# An antibody Fv against an Anisakis p53 DNA-binding domain protein

The target is a p53 DNA-binding domain-containing protein from the parasitic nematode Anisakis simplex, possibly just one domain of it. Its site spans several strands with exposed hydrophobic side chains, plus neighbouring loops and a lysine-bearing tail. The structures and binding effects here, however plausible, are computed rather than measured.

Target sequence: MKISVEPASKRKTSDYVFQSADRMLFARPFVYIPFIMELKRVPPADAVLQIMACYSRHEHSMVAVKRCAHHLSTDDTMIREHFIQCEHQSAVYVNCATPNDPSFIMLPLNELFSSLSPLFIPLKFTCFSSCTGGINRRAVHISFVLKSKLVYD

Starting antibody: VH: DVQLVESGGGLVQPGGSRKLSCSASGFSLSNNDMHWVRQAPEKGLEWVAYIRIVENKKYYADTVKGRFTISRDDPKNTLFLQMTSLRSEDTAMYYCVREFLRPGVSIIDFWGQGTTLTVSS VL: DIVMTQATSSVPVTPGESVSISCRSSKSLVDLNGNNELYWFLQRPGQSPQLLIYRASIRYSGVPDRFSGSGSGTAFTLTISRLEAEDVGVYYCMQDVQVPVTFGAGTKLELK

This is the structural model for those sequences.
């Protein structure tokens, strides 16, 4: 599985920049960023992609990435607690059981995958990296994990 | 504090029906996958059924397929196992089991105390 | 279906000794991400099973470090060093790489 971002030049936008050499994304909040997933073979019918934001530094690895209180309070959607949101309607949002538990997305792949084309995963970030009480300028990366319990052999 | 409390067992006639319940506390069923596992008297463990939060997909052991239905009521935080056409070989302790969904890993980590079903004429 | 085999059904043990329990699978337990989806559970007398080890070698939170898991692919071992009396019971291996989820028949540790 390979994850990349569609070049901003191909989309003719200034909303984000992806530096592929460093795997660094610089993005405006609240706009969908076109992540690209490539698989070597067709996934099992029950395949699910887990998507989560994590703090990159070890000293913060136990801390869940959360939206700041301001952005949370101004959002009345059912998924308002999620820093990362996916445009695909099939996305399932796993909410925090406690304040310290991470929130993440589960995206079923069965209706989205084309064996001849990369899968686009449009993700938006619902807070600024500078938000006090939220990310507060800590480095963040996006974790993608493929899961399945069906064996297609 | 995580708890799973099974109920609804007891004595049932062959061919009968029974609905088991599992009340969860300390976590949300809407955020986790769940299993039923059974253990016949003096026997090993046998997986029975599994329900995913993604698409509400349900999976069953061949021994119960067509007779048992797993379901959940997320507002009540309760898991169910509807059993029909019960047989003597369904006699067992039935456990409600959590698959804790974490980023990058899911862990079958917590078992209830069980409820005993006895199928006897 | 993946068959899980625990060849030994019972092992007499003495506190303070080390013991190893084997589990074999009929197919590789390596998932799409390269992880061995193998569990070890302990069922003490009169209790429900409790998790000891997941992913073949990762100790669950609160499990004493005298429990360790090893192995990969189709062959797995649970090792209990400096066994304590409370460690008696039945040990089950289980795979969660595919449905149906399957268990070994169990290995009972009992005091000599």
């Amino acid at each position: 599985m390979k994850i990349s971002v569609e070049p901003a030049s191909k989309r003719k936008t200034s909303d984000y920049v992806f530096q592929s050499a460093d795997r660094m994304l610089f993005a405006r909040p609240f706009v969908y960023i076109p992540f690209i997933m490539e698989l070597k073979r067709v996934p099992p019918a029950d395949a699910v992609l887990q998507i989560m934001a994590c703090y990159s530094r070890h000293e913060h690895s136990m801390v869940a990435v959360k939206r700041c209180a301001h952005h949370l309070s101004t959002d009345d959607t059912m998924i308002r607690e999620h820093f990362i949101q996916c445009e695909h309607q099939s996305a399932v949002y796993v909410n925090c059981a406690t304040p310290n538990d991470p929130s993440f997305i589960m995206l079923p792949l069965n209706e989205l995958f084309s064996s001849l084309s990369p899968l686009f995963i449009p993700l938006k970030f619902t807070c600024f990296s500078s938000c006090t009480g939220g990310i507060n300028r800590r480095a963040v990366h996006i974790s993608f994990v493929l899961k399945s319990k069906l064996v297609y052999d | 504090d995580v708890q799973l409390v099974e109920s609804g067992g007891g004595l049932v006639q062959p061919g009968g029906s029974r609905k088991l319940s599992c009340s969860a506390s300390g976590f949300s069923l809407s955020n986790n996958d769940m299993h039923w596992v059974r253990q016949a008297p003096e026997k090993g463990l046998e997986w029975v059924a599994y329900i995913r939060i993604v698409e509400n997909k349900k999976y069953y052991a061949d021994t119960v397929k067509g007779r048992f239905t797993i379901s959940r009521d997320d507002p009540k935080n309760t898991l169910f196992l509807q059993m029909t056409s019960l047989r003597s070989e369904d006699t067992a302790m039935y456990y409600c089991v959590r698959e804790f969904l974490r980023p990058g890993v899911s862990i079958i980590d917590f078992w209830g105390q069980g409820t005993t079903l006895t199928v006897s004429s | 279906d993946i068959v899980m085999t625990q060849a030994t059904s019972s092992v007499p043990v003495t506190p303070g000794e080390s013991v190893s329990i084997s589990c074999r699978s009929s197919k590789s337990l390596v998932d799409l991400n390269g992880n061995n989806e193998l569990y070890w559970f302990l069922q003490r007398p009169g209790q429900s099973p409790q998790l000891l080890i997941y992913r073949a070698s990762i100790r669950y939170s609160g499990v004493p470090d005298r429990f360790s898991g090893s192995g990969s692919g189709t062959a797995f071992t649970l090792t209990i060093s400096r066994l304590e009396a409370e460690d008696v019971g039945v040990y089950y291996c289980m795979q969660d790489v595919q449905v149906p989820v399957t268990f070994g028949a169990g290995t009972k540790l009992e005091l000599k």

Numbering runs sequentially along each chain. Antibody residues are marked VH or VL, and all others belong to the target. Each round mutates the parent, the best design so far.

## CDR-H2 and its neighbouring loops

Q: Round 1 tries histidine in place of VH Arg52, asparagine in place of VH Glu55 and lysine in place of VH Pro103. Does the set rate as helpful, harmful or neutral?

A: Very harmful, in the prediction, so the parent stays. In the parent, VH Arg52 forms a salt bridge with Asp46, VH Glu55 touches Pro108 and Asn110, and VH Pro103 rests against Met52, Pro102 and Phe104. The variant finds no reliable placement. Losing the salt bridge or pushing charge into a greasy patch could each contribute.

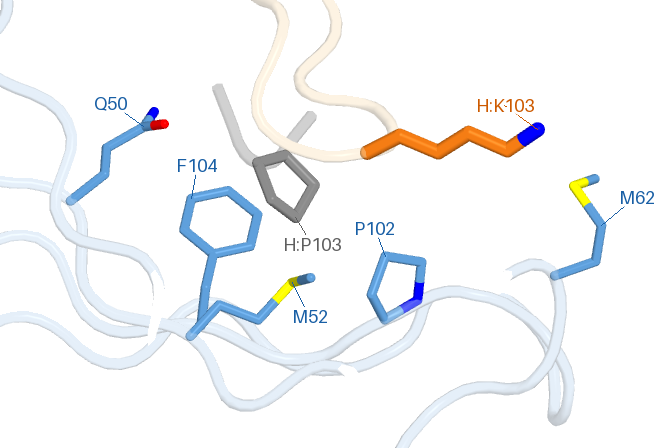
Lysine in place of VH Pro103, overlaid on the parent's pose near Met52, Pro102 and Phe104, with the old side chain gray, the new one orange and the target blue. Dashes in these pictures mark polar contacts in a single prediction; the discussion ignores those that don't recur across predictions.

Q: In round 2, does a variant with glutamine in place of VH Asn31, glycine in place of VH Arg102 and isoleucine in place of VL Val99 hold the target more tightly?

A: Seemingly yes, as modelled, and it becomes the parent. The longer VH Gln31 keeps the hydrogen bond to Asn95's backbone and reaches Tyr93's too. VH Gly102 trades a glancing side chain for a backbone hydrogen bond to Gln50. VL Ile99 retains the backbone bond with Lys149 and adds packing against it. The credit cannot be divided.

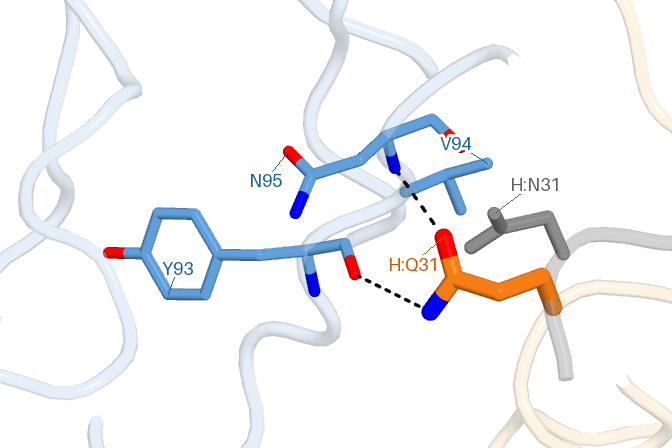
Glutamine in place of VH Asn31, beside Tyr93, Val94 and Asn95.

Q: In round 3, would glutamine in place of VH Glu55 strengthen the grip?

A: Yes, predicted binding strengthens, and the mutation carries forward. The parent's glutamate sits near Glu111, another negative charge. Glutamine keeps the packing against Pro108 and hydrogen-bonds to Asn110, so the gain probably comes from removing repulsion while preserving shape.

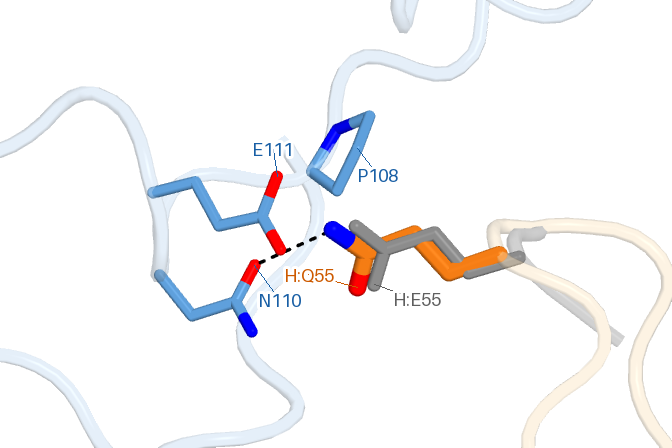
Glutamine in place of VH Glu55, with Pro108, Asn110 and Glu111.

## CDR-H3 and the light-chain loops

Q: Round 4 puts arginine in place of VH Gly102, leucine in place of VH Pro103 and aspartate in place of VL Leu32. Does this compromise binding relative to the parent?

A: Yes, according to the prediction, and the set is dropped. VH Arg102 loses the backbone bond to Gln50 and only grazes the target. VH Leu103 gives up Pro102 but reaches Gln50 and Val145. VL Asp32 exchanges packing against Leu146, Lys147 and Tyr152 for a hydrogen bond to Tyr152. No single culprit is isolated.

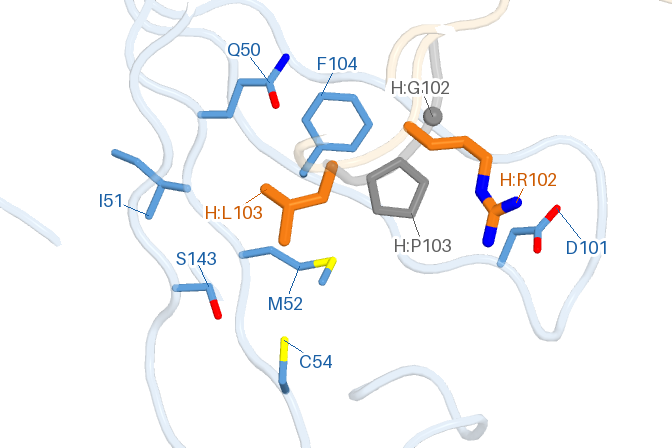
Leucine in place of VH Pro103 and arginine in place of VH Gly102, near Gln50, Met52, Asp101 and Phe104.

Q: If round 5 puts tryptophan in place of VL Asn33, is the complex more or less stable?

A: Less stable, as computed, so asparagine stays. Tryptophan still hydrogen-bonds to Leu146's backbone and adds packing against Val145 and Leu146. However, neighbouring VL Leu32 loses its hold on Leu146 and Lys147, suggesting that the large ring crowds the loop.

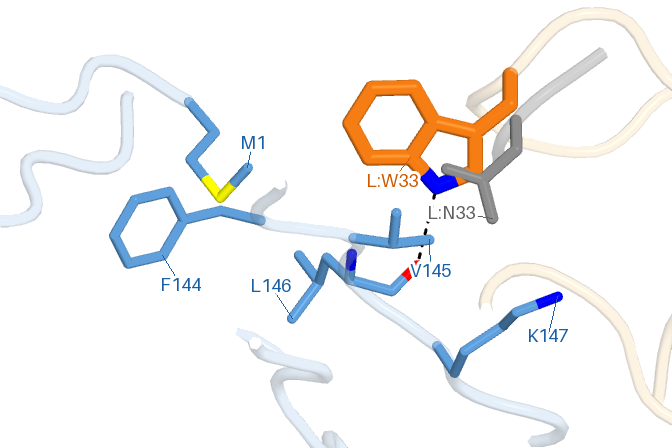
Tryptophan in place of VL Asn33, beside Val145, Leu146 and Lys147.

Q: In round 6, would isoleucine in place of VH Arg52, proline in place of VH Gly102 and arginine in place of VL Ile99 help or hurt?

A: They are predicted to hurt badly and are discarded. No convincing complex emerges, but chemistry suggests reasons. Isoleucine cannot copy VH Arg52's side-chain hydrogen bond to Asp46's backbone, proline restricts the loop where glycine bonds to Gln50, and arginine brings positive charge to a position packed against Lys149.

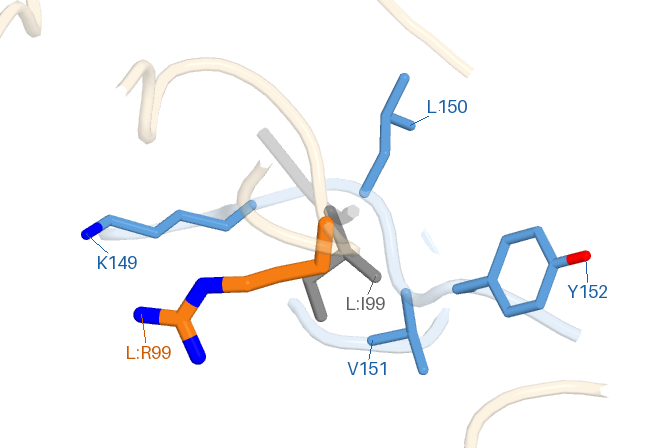
Arginine in place of VL Ile99, with Lys149, Leu150, Val151 and Tyr152.

## Around Lys147 and Lys149

Q: How does round 7 rate, with phenylalanine in place of VH Glu99, glutamine in place of VH Ser106 and threonine in place of VL Asp96?

A: Predicted binding suffers greatly, and the parent stands. VH Glu99 and VL Asp96 both form salt bridges with Lys149, while VH Ser106 only brushes Lys147. The variant cannot be placed with confidence. Stripping away Lys149's acidic partners is a likely cause.

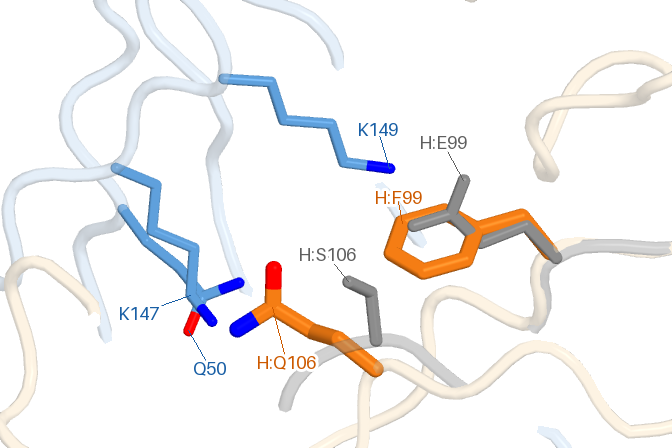
Glutamine in place of VH Ser106 and phenylalanine in place of VH Glu99, overlaid on the parent's pose near Gln50, Lys147 and Lys149.

Q: Does round 8's variant hold on more tightly, with lysine in place of VH Glu99, tyrosine in place of VH Gly102 and aspartate in place of VH Ser106?

A: Seemingly not; its modelled grip loosens, and it is set aside. VH Asp106 gains a salt bridge with Lys147, and VH Tyr102 swaps the Gln50 bond for contacts with Cys96 and Asp101. But VH Lys99 now faces Lys149 with the same charge, and VL Ile99 loses its backbone bond there. That disruption may outweigh the gains.

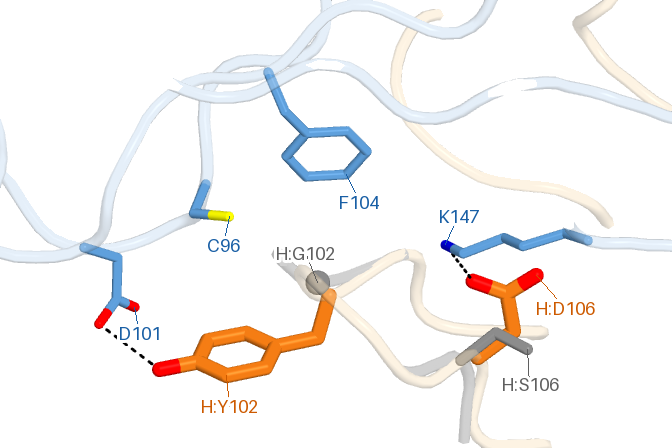
Tyrosine in place of VH Gly102 and aspartate in place of VH Ser106, with Cys96, Asp101, Phe104 and Lys147.

Q: In round 9, would arginine in place of VH Gly102, aspartate in place of VL Glu37 and arginine in place of VL Gln98 strengthen the grip?

A: No, predicted binding stays roughly where it was, and the parent remains. VH Arg102 trades the Gln50 bond for a salt bridge with Asp101. VL Arg98 packs against Val151, which glutamine only skims, and VL position 37 makes no lasting contact either way. Packing against both lysines is reduced, perhaps cancelling the gains.

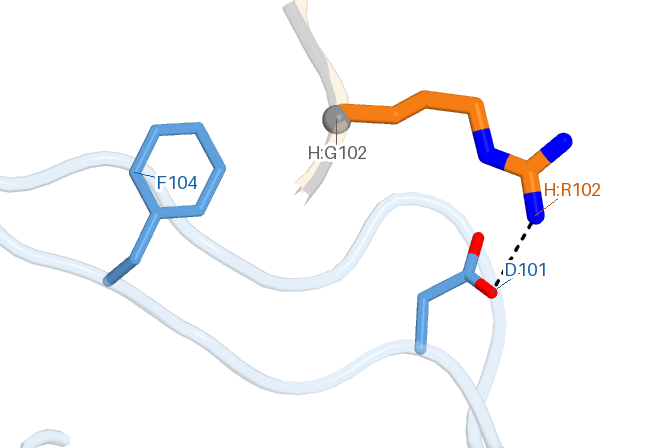
Arginine in place of VH Gly102, beside Asp101 and Phe104.

Q: Round 10 tries leucine in place of VH Pro103, tyrosine in place of VH Ile108 and aspartate in place of VL Leu32. Is binding compromised?

A: No, it is a predicted improvement and the new parent. VH Tyr108 hydrogen-bonds to Lys149, where isoleucine makes no steady contact. VH Leu103 leaves Pro102 and Phe104 to lie against Gln50, Met52 and Val145. VL Asp32 concentrates on Tyr152, while VL Asp31 and VL Glu37 gain salt bridges with Lys147.

The same leucine and aspartate appear in round 4. The better result could therefore reflect adding VH Tyr108, keeping VH Gly102, or both.

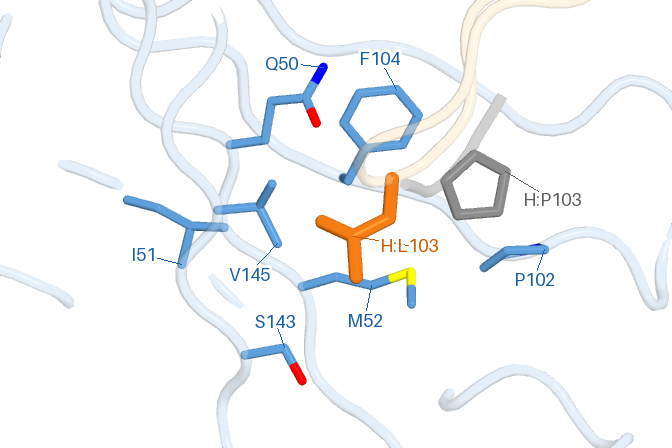
Leucine in place of VH Pro103, among Gln50, Met52, Phe104 and Val145.

## The tail and the strand face

Q: With methionine in place of VL Asp32 in round 11, is the complex more or less stable?

A: About equally stable in the prediction, so aspartate stays. Methionine gives up the hydrogen bond to Tyr152 but packs against Leu146, Lys147 and Tyr152, much as leucine does. This position appears to accept either polar or hydrophobic contact.

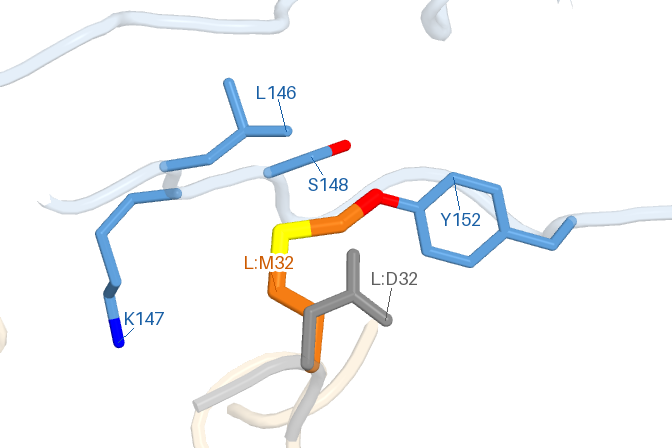
Methionine in place of VL Asp32, beside Leu146, Lys147 and Tyr152.

Q: In round 12, would alanine in place of VH Tyr50, methionine in place of VH Val54 and phenylalanine in place of VH Leu101 help or hurt?

A: The model says they hurt severely, and none is kept. In the parent, VH Val54 nestles among Val48, Val92, Met106 and Pro108, and VH Leu101 also meets Met106. The variant has no dependable binding position. Larger side chains may overfill this patch, while VH Tyr50, despite only grazing the target, may support nearby loops.

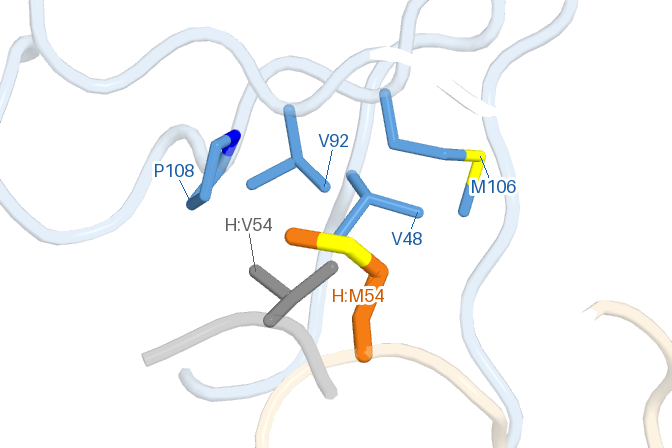
Methionine in place of VH Val54, among Val48, Val92, Met106 and Pro108.

Q: Round 13 brings isoleucine in place of VH Tyr50, glutamate in place of VH Gly104 and glycine in place of VL Asp32. Helpful, harmful or neutral?

A: Strongly harmful, as computed, so the parent is unchanged. VH Glu104 keeps the backbone bond to Gln50 and adds contacts with Val145 and Lys147. But VH Ile50 and VL Gly32 make no steady contact, VL Asp31 loses its salt bridge with Lys147, and VH Arg52 swaps its hydrogen bond and packing at Asp46 for a salt bridge. These shifts do not clearly explain so large a drop.

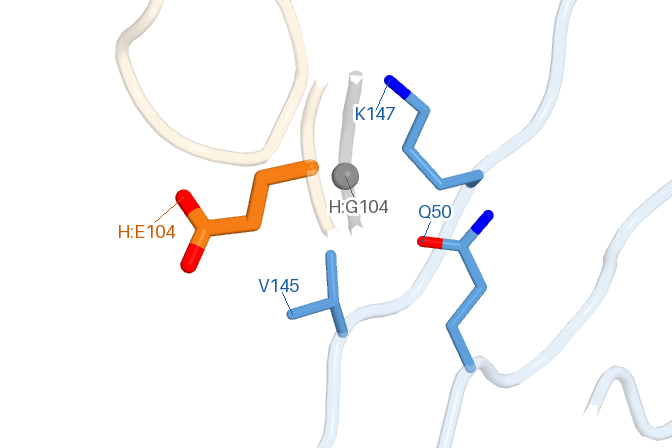
Glutamate in place of VH Gly104, near Gln50, Val145 and Lys147.

Q: In round 14, does the variant with glutamine in place of VL Asp96 hold on more tightly?

A: Seemingly not; the predicted grip loosens, and aspartate is retained. The salt bridge with Lys149 becomes a neutral hydrogen bond, and VH Leu103 loses its packing against the strands. This lone mutation suggests that the charge itself matters.

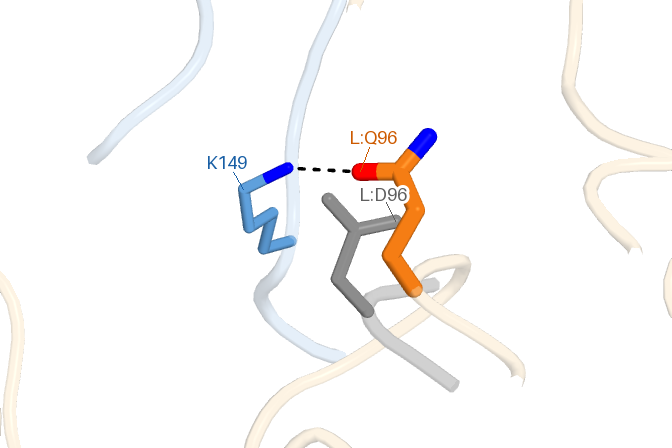
Glutamine in place of VL Asp96, beside Lys149.

## What the target wants from a binder

The best design is round 10's, carrying VH Gln31, Gln55, Gly102, Leu103 and Tyr108 with VL Asp32 and Ile99. It is predicted to bind far better than the start, with moderate confidence in the interface.

Final antibody: VH: DVQLVESGGGLVQPGGSRKLSCSASGFSLSQNDMHWVRQAPEKGLEWVAYIRIVQNKKYYADTVKGRFTISRDDPKNTLFLQMTSLRSEDTAMYYCVREFLGLGVSIYDFWGQGTTLTVSS VL: DIVMTQATSSVPVTPGESVSISCRSSKSLVDDNGNNELYWFLQRPGQSPQLLIYRASIRYSGVPDRFSGSGSGTAFTLTISRLEAEDVGVYYCMQDVQIPVTFGAGTKLELK

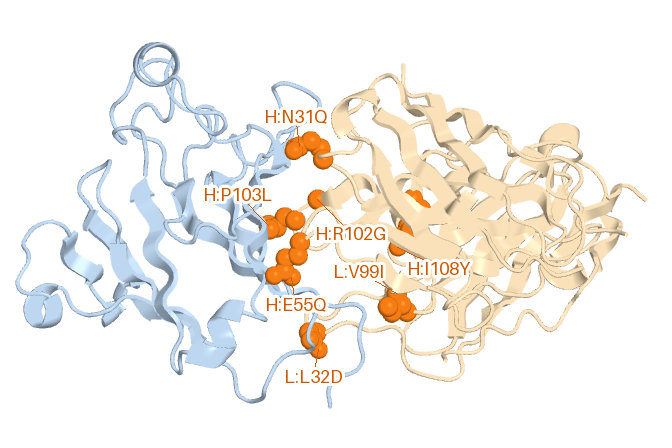
The final complex, with the target pale blue, the antibody pale orange and side chains that differ from the start as orange spheres.

The predictions favor acidic partners for the target's lysines: VH Glu99 and VL Asp96 at Lys149, joined by the hydroxyl of VH Tyr108, and VL Asp31 and Glu37 at Lys147. Near Glu111, they prefer neutral glutamine to glutamate at VH position 55.

On the strands, the favored design uses modest hydrophobic side chains at VH Ile53, Val54, Leu101 and Leu103. Hydrogen bonds to the target's backbone come from VH Gln31, VH Arg52, VL Asn33 and VL Ile99. VL position 32 takes aspartate or methionine about equally well.

The predictions argue against neutralizing or reversing the charges around Lys149, and against tryptophan at VL position 33. Replacing VH Tyr50 or Arg52, or enlarging the residues at Met106, also looks risky, though those changes are tested only in combinations.